The target is an ESX-1 secretion-associated protein from Amycolatopsis, or possibly one domain of it: MVGYKVITSAVRAEGTKWRGFADTVGRVNPVVRNATLGPMAFFVGDPLTLATESFNASLLSDTYESLRSYVETALDGAVVEFDQIDDALQKTAQLYDLAEEVTEIDLKTIYGTAPR

The starting design is a minibinder of 71 residues: MSKEQFKALKKAAYKIARGSGSRRELIEEAEKLAKKIGKNPEAGLIFVIVLMKKLSDEDIEVLAEVFKLLA

In silico complex, binder last:
């Protein structure tokens, strides 16, 4: 019985943490989406090494874009999952509150008539 | 990318992360994530360098936690 208040508070705090994660991911994901880099950004050297630099820059750009796109997609999914986790935790906390409230009513019904 | 260029990028990433546990953690988690999905760690390192230049320390702290959950 006493543990329900501590459990409910901890569950709500955890839900709030997950919602905070979702909010941050929502701010970060546009940055990830817009962090595209073309092959030109990966040219490190002078045009004198052009053939090798062009091939390496293109390969690195493709690899970078694959990772950027994977992370963007994962963050999109994470926003949904984090919101769902928060919702589930808030509902769980509500169920604990309801269970504690019902238990309190039952005890008052049984014992609350002692002075009456 | 050459081994020397990769070492220089890694040195630059940790220099940017100097004095910030969350940035250092983000580098480590990004390398784990790249290995998990079968991608070159070079791409993960470059991606983190780009993110650390564009994001606040607060956003990076939360992003590092998110990467732990994805890994």
């Amino acid at each position: 019985m006493v543990g329900y208040k501590v459990i409910t508070s901890a569950v709500r705090a955890e839900g709030t943490k997950w919602r905070g994660f979702a909010d941050t991911v929502g701010r970060v994901n546009p940055v990830v989406r817009n962090a595209t880099l073309g092959p030109m950004a990966f040219f490190v050297g002078d045009p004198l090494t052009l053939a090798t630099e062009s091939f390496n820059a293109s390969l690195l750009s493709d690899t970078y874009e694959s990772l950027r796109s994977y992370v963007e997609t994962a963050l999109d999914g994470a926003v949904v999952e984090f919101d769902q986790i928060d919702d589930a935790l808030q509902k769980t906390a509500q169920l604990y509150d309801l269970a504690e409230e019902v238990t309190e009513i039952d005890l008052k019904t049984i014992y609350g008539t002692a002075p009456r | 990318m050459s081994k020397e260029q990769f070492k220089a990028l890694k040195k630059a990433a940790y220099k940017i992360a100097r004095g910030s546990g969350s940035r250092r953690e983000l580098i480590e988690e990004a390398e784990k994530l790249a290995k998990k999905i079968g991608k070159n760690p070079e791409a993960g390192l470059i991606f983190v360098i780009v993110l650390m230049k564009k994001l606040s320390d607060e956003d990076i702290e939360v992003l590092a936690e998110v990467f732990k959950l994805l890994a």

The site is mostly helical and largely hydrophobic. One stretch of the target supplies F21, T24, V25, R27, V28, V31 and V32, and another runs from L60 to F82, with Y64, L67, Y70 and V71 along the way. The binder meets them with its second, third and fourth helices. All structures and effects described here are model predictions, plausible but untested by experiment. Each round mutates the template, meaning the best design so far, and is compared with it.

Round 1 tries A43->R + L51->Y + L70->M, and the variant is predicted to bind worse. In the template, binder A43 rests against target T63, L51 just grazes target V32, and L70 lies on target A74. The variant cannot be placed reliably, so its new contacts are unknown. A long, charged arginine may fit poorly where a methyl group sat, but any of the three mutations could be responsible.

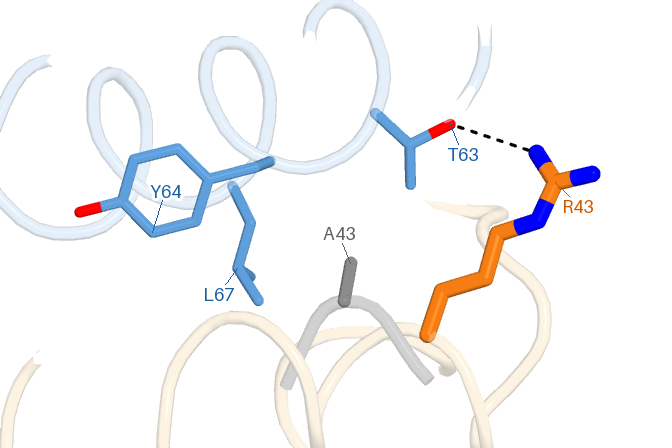
A43->R near target T63, Y64 and L67, with the old side chain in gray, the new one in orange and target residues in blue. These views use one predicted model apiece and draw its polar contacts as dashes; some don't hold up in repeat predictions, and the text doesn't count them.

With L33->K + K54->E + L55->E in round 2, predicted binding is reduced. Binder L33, in helix 2, normally leans on target Y70, while K54 and the loop residue L55 cover target V31, with L55 also reaching V28. No dependable binding arrangement emerges for the variant. Two leucines have become charged residues, which plausibly makes a poor match for these nonpolar surfaces.

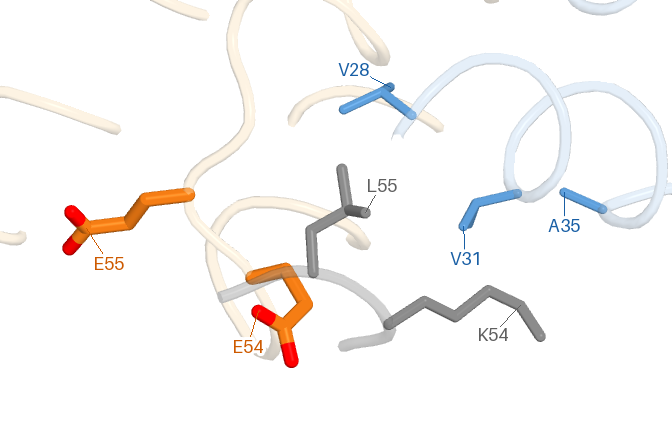
L55->E and K54->E by target V28, V31 and A35, with the variant overlaid on the earlier design's pose.

Round 3, G44->E + F67->E + L70->A, is predicted to be harmful. Binder G44 lies at the fringe of target L67, and in helix 4, F67 and L70 contact target V71 and A74. The variant's placement is uncertain. Carboxylates are costly to strip of water, and alanine covers less surface than leucine, so there are several possible causes.

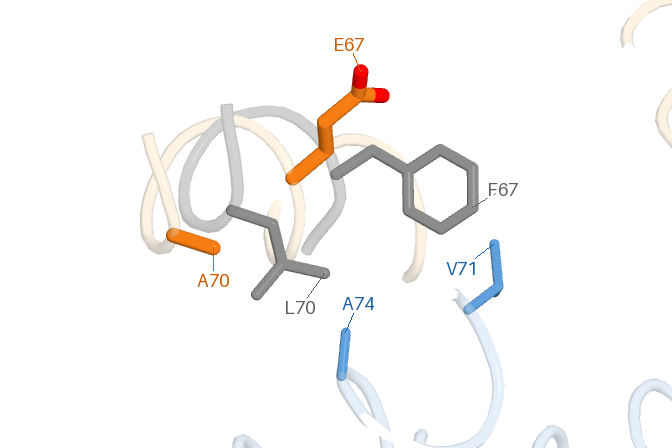
L70->A and F67->E beside target V71 and A74.

In round 4, I46->V + L55->F is predicted to diminish binding. Binder I46 nestles among target F42, L60 and Y64, and L55 sits over target V28 and V31. Both replacements are hydrophobic, yet the model finds no convincing complex. Shape may be the issue, since valine has less reach than isoleucine and phenylalanine is broader and stiffer than leucine.

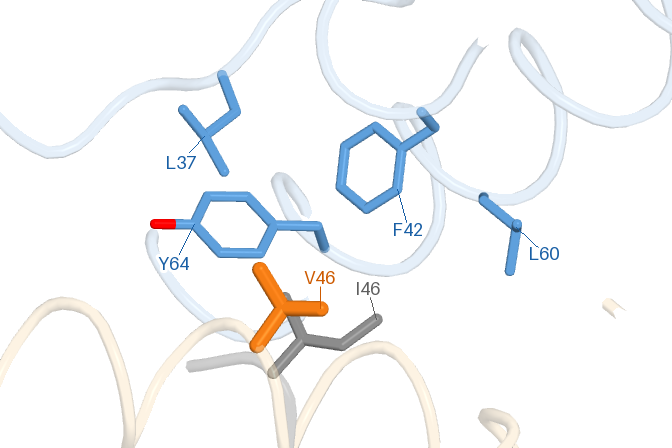
I46->V among target L37, F42, L60 and Y64.

Round 5 makes the single mutation K39->E, and predicted binding is essentially unchanged. The lysine, in a binder loop, only brushes target S66, whereas the glutamate forms a hydrogen bond to it. Meanwhile binder I46 loses its contact with target L60. A hydrogen bond at the rim competes with water and may be worth little. The starting design remains the template.

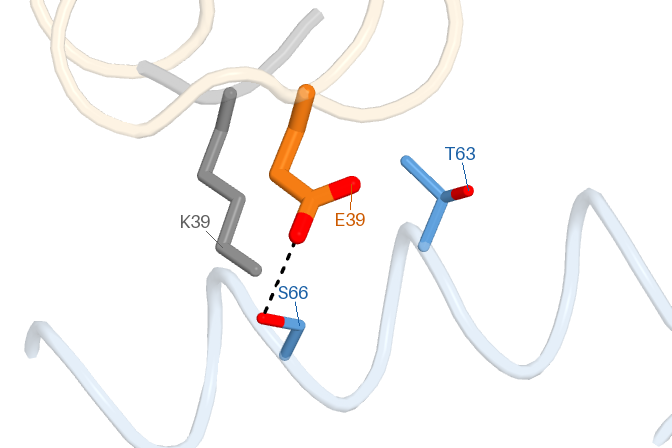
K39->E next to target T63 and S66.

M1->I, in round 6, is predicted to be harmless, with no gain either. The binder's first residue makes only a glancing contact with target L60, so little seems to be at stake. The variant's position on the target is uncertain, however, which makes this weak evidence, and the mutation is not kept.

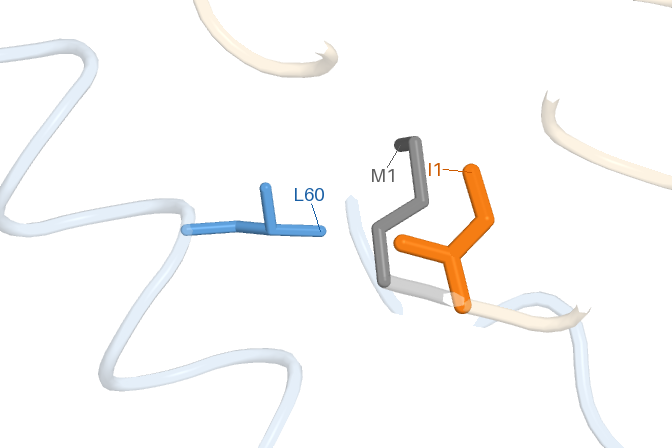
M1->I near target L60.

Round 7 combines A43->T + V62->H + V66->W and is predicted to bind worse. Besides A43 against target T63, this alters two valines of binder helix 4: V62, on target F21 and T24, and V66, on target V25 and F82. The new complex is too uncertain to interpret. Two rings in place of compact valines could crowd the helix away from the target, though the threonine cannot be cleared of blame.

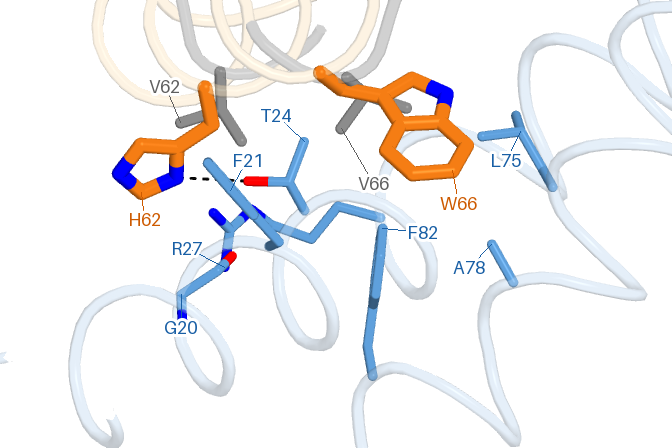
V66->W and V62->H facing target F21, T24, R27, L75, A78 and F82.

In round 8, L63->K reduces predicted binding. Binder L63 packs against target V28, and with lysine there the model no longer settles on a binding position. This mutation comes alone, so the loss belongs to it. The likely reason is that a charged amino group is unwelcome in a nonpolar spot, whether it disturbs the interface or the binder's own packing.

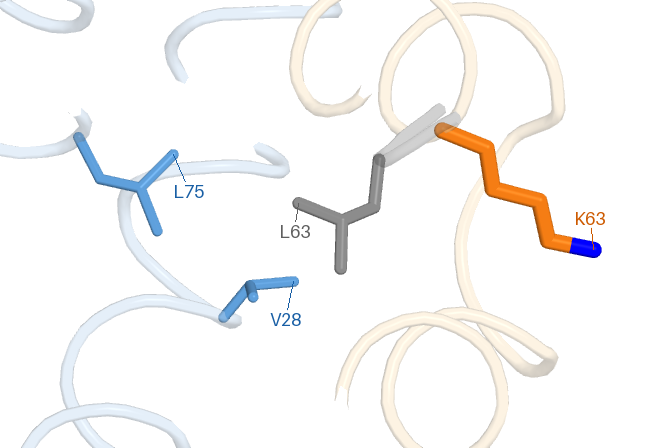
L63->K near target V28 and L75, with the variant superimposed on the earlier design's pose.

Round 9 tests F67->M, which is predicted to boost binding. Methionine contacts target V71 just as phenylalanine does, and the gains appear elsewhere: binder L51 now packs against target V32, and binder L70 against target Y70 and V71. A slimmer, more flexible side chain may let the surrounding residues settle closer. This variant becomes the template.

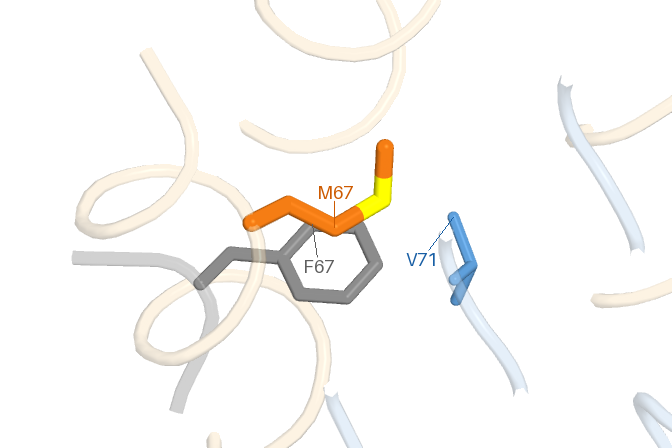
F67->M against target V71.

V66->I follows in round 10, and predicted binding is improved. In the current template, binder V66 touches target L75, and isoleucine does the same, so the contacts alone do not explain the gain. Isoleucine keeps valine's branched shape and adds one carbon, which may fill the space more snugly. I66 is carried forward.

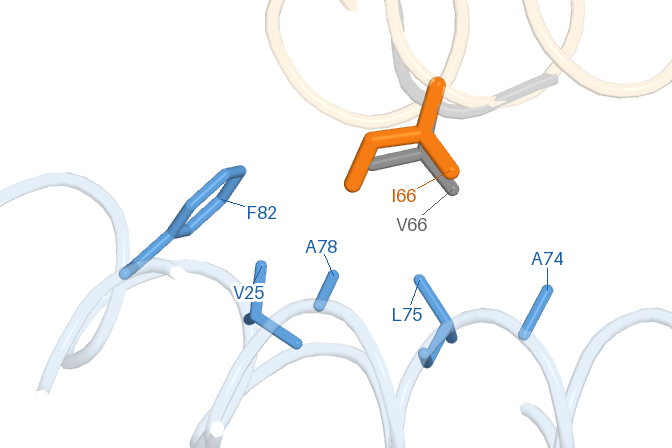
V66->I among target V25, A74, L75, A78 and F82.

Round 11 introduces F47->V, and the design is predicted to bind far worse. Binder F47, in helix 3, sits at the heart of the site, surrounded by target V32, Y64, L67, R68 and V71. With valine, no reliable complex is found. Valine is hydrophobic too, but presumably far too short to span this pocket and tie its two sides together.

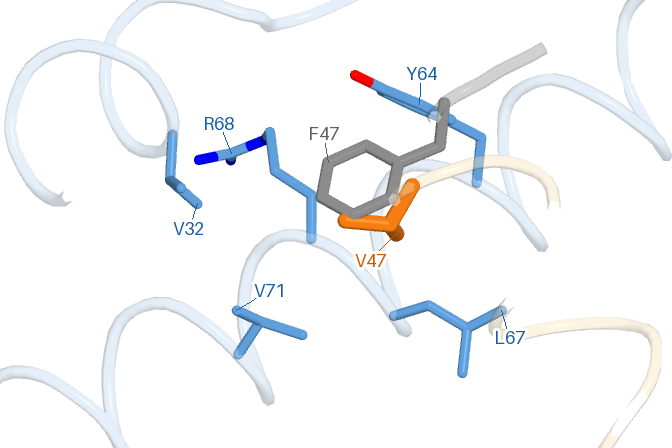
F47->V in the pocket formed by target V32, Y64, L67, R68 and V71.

In round 12, A43->I + V50->I + E65->M is predicted to be helpful. Binder I43 keeps the alanine's contacts with target T63 and Y64 and extends to F42. Binder V50 only skims target A35 and Y64, whereas I50 packs against target L37. Binder E65 has no consistent partner, but M65 lies on the target's aromatic F21 and F82. Two interactions disappear: the hydrogen bond from binder N40 to target T63, and the packing of binder I46 on target Y64. Added nonpolar coverage seems to outweigh these losses, although no single mutation can take the credit. All three enter the template.

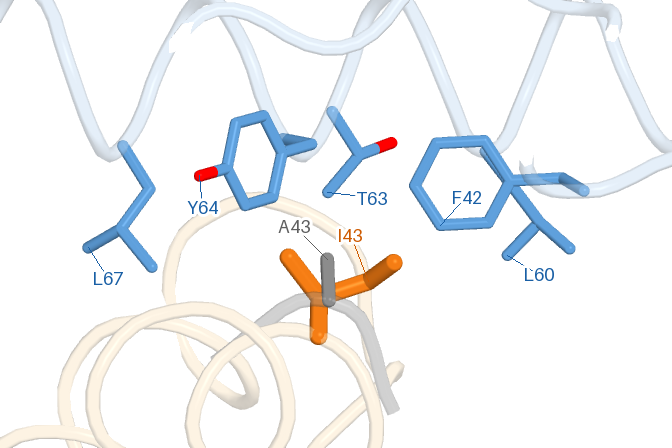
A43->I near target F42, L60, T63, Y64 and L67.

Round 13, V62->E, leaves predicted binding about where it was. The glutamate preserves the valine's packing on target T24 and adds a hydrogen bond to it. Other contacts shuffle: binder I43, for instance, trades target F42 for L67, and binder L51 slips off target V31. Position 62 appears to tolerate a charge, perhaps because threonine offers a polar partner. The template keeps V62.

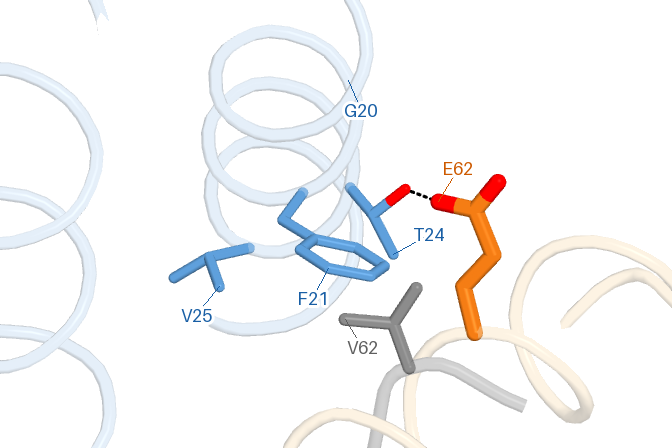
V62->E beside target G20, F21, T24 and V25.

For I43->A + F47->M + L51->P in round 14, predicted binding is sharply reduced. Binder A43 retains only target T63, giving up F42 and Y64. Binder M47 holds much of the phenylalanine's pocket but misses target V32, and P51 loses V32 as well while staying on V31. Binder I50 and I66 also part from target L37 and F82, respectively, and new contacts by binder K39 and I46 do not make up for it. Proline lacks the backbone NH that a helix needs, so distortion of helix 3 may compound the thinner packing.

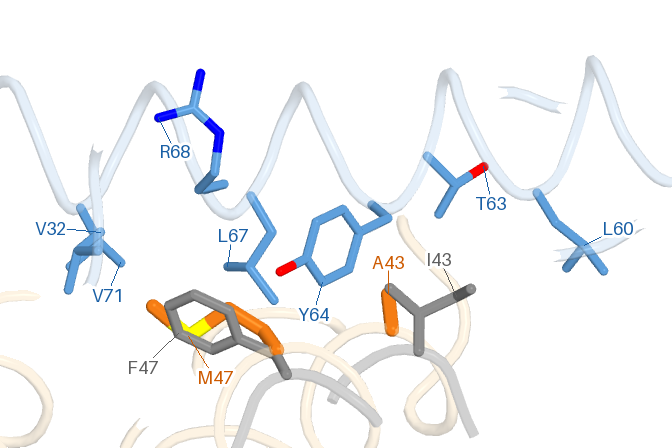
F47->M and I43->A facing target V32, T63, Y64, L67, R68 and V71.

Round 15 pairs D59->E + L70->N, and the variant is predicted to bind better. Binder E59 does what the aspartate does, packing on target T24 and V28 and forming a salt bridge with R27. Binder N70 exchanges the leucine's packing on target Y70 and A74 for a backbone hydrogen bond with Y70. In addition, binder E58 gains a hydrogen bond to target T24, and binder I66 reaches target A74. The longer acid may let helix 4 sit more comfortably, or asparagine may suit the end of that helix. Their contributions cannot be separated, and both are carried forward.

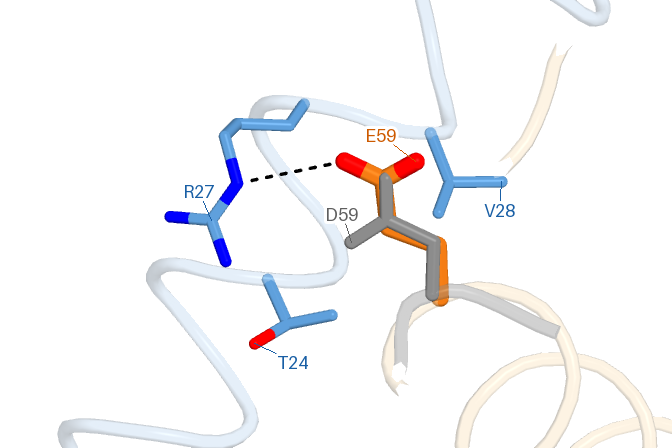
D59->E next to target T24, R27 and V28.

L33->M, in round 16, is predicted to be neutral. Leucine and methionine at this binder position both lie against target L67 and Y70. The patch seems to accept either of these similarly sized nonpolar side chains, and L33 stays.

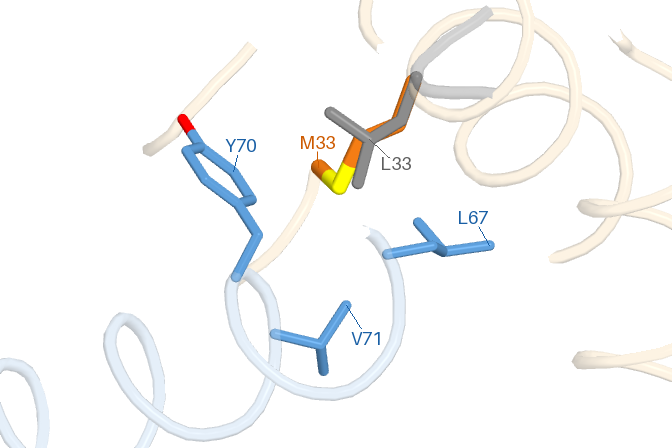
L33->M beside target L67, Y70 and V71.

In round 17, E58->R + E59->V is predicted to diminish binding greatly. In the template, both binder glutamates form salt bridges with target R27, and E58 also hydrogen-bonds to target T24. R58 finds no lasting partner, while V59 keeps the packing on target T24 and V28 but cannot pair with a charge. Binder L55 loses target V28 too. The probable cause is electrostatic: both acids are gone, and a positive charge now sits near the target's arginine.

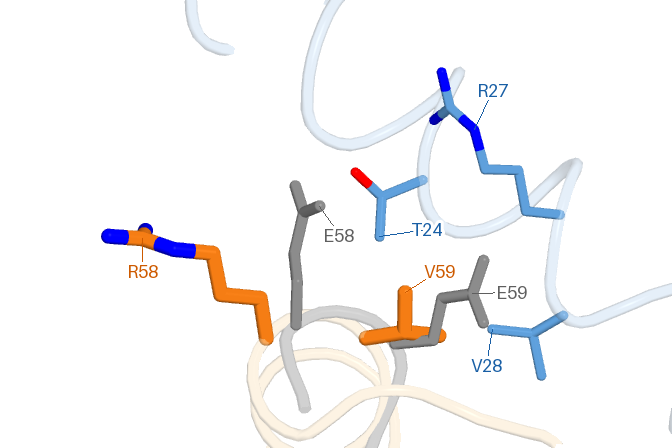
E59->V and E58->R near target T24, R27 and V28.

Round 18 brings L51->M + E59->Q + I66->M, which is predicted to be very harmful. Both methionines keep their predecessors' partners, target V31 and V32 for M51 and target A74, L75, A78 and F82 for M66. Binder Q59 still packs on target T24 and V28, but its neutral amide forms no salt bridge with R27, and binder E58 loses its bridge as well. Some packing also shifts around binder I37, K39, I43 and I46. The lost charge pairing echoes round 17 and is a natural suspect, though the more flexible methionines may also fit less well.

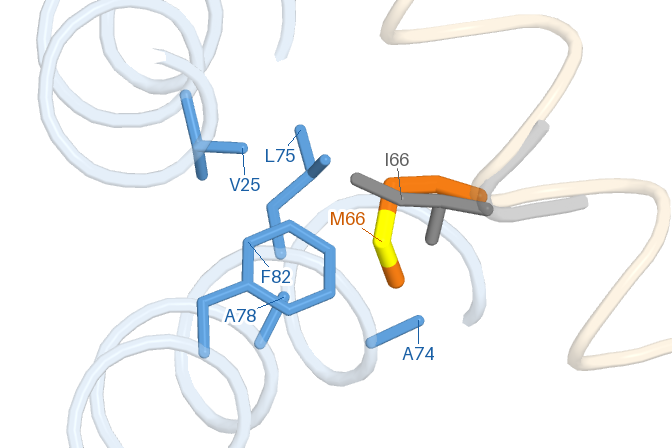
I66->M among target V25, A74, L75, A78 and F82.

The best design overall is the template from round 15, carrying A43->I + V50->I + D59->E + E65->M + V66->I + F67->M + L70->N. It is predicted to bind far better than the starting design, and its interface is modelled with confidence.

Its sequence is: MSKEQFKALKKAAYKIARGSGSRRELIEEAEKLAKKIGKNPEIGLIFVIILMKKLSDEEIEVLAMIMKLNA

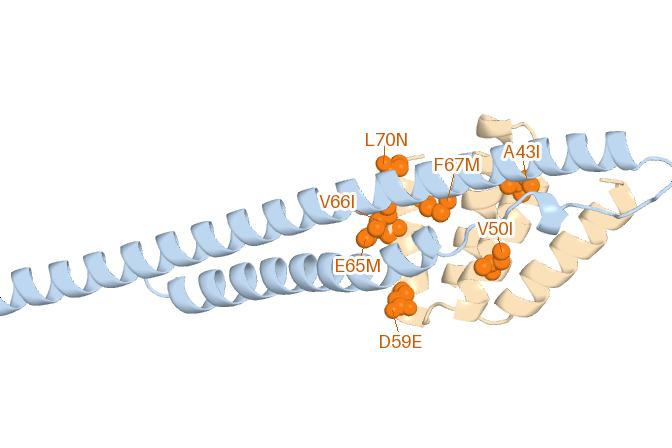
The whole final complex, with the target in pale blue, the binder in pale orange and side chains that differ from the start as orange spheres.

Against this target, the predictions favor a closely fitted hydrophobic face with an acidic edge. Binder position 47 is best served by a large aromatic side chain in the pocket between target V32, Y64 and V71. Around it, the favored design has isoleucines at 43 and 50 toward target F42, Y64 and L37, and leucines at 51, 55 and 63 near the target's valines. Position 33 takes leucine or methionine against target L67 and Y70. On helix 4, single mutations support isoleucine over valine at 66 and methionine over phenylalanine at 67, while M65 and N70 are supported only in combination with other changes. Glutamates at 58 and 59 pair with target R27.

The clearest things to avoid are shrinking binder F47 to valine and putting lysine at 63. Combined mutations also caution against removing the acids that face target R27, placing charges on the nonpolar face, forcing bulky rings into 62 and 66, and putting proline in helix 3. Extra hydrogen bonds from binder 39 or 62 bring no predicted gain by themselves.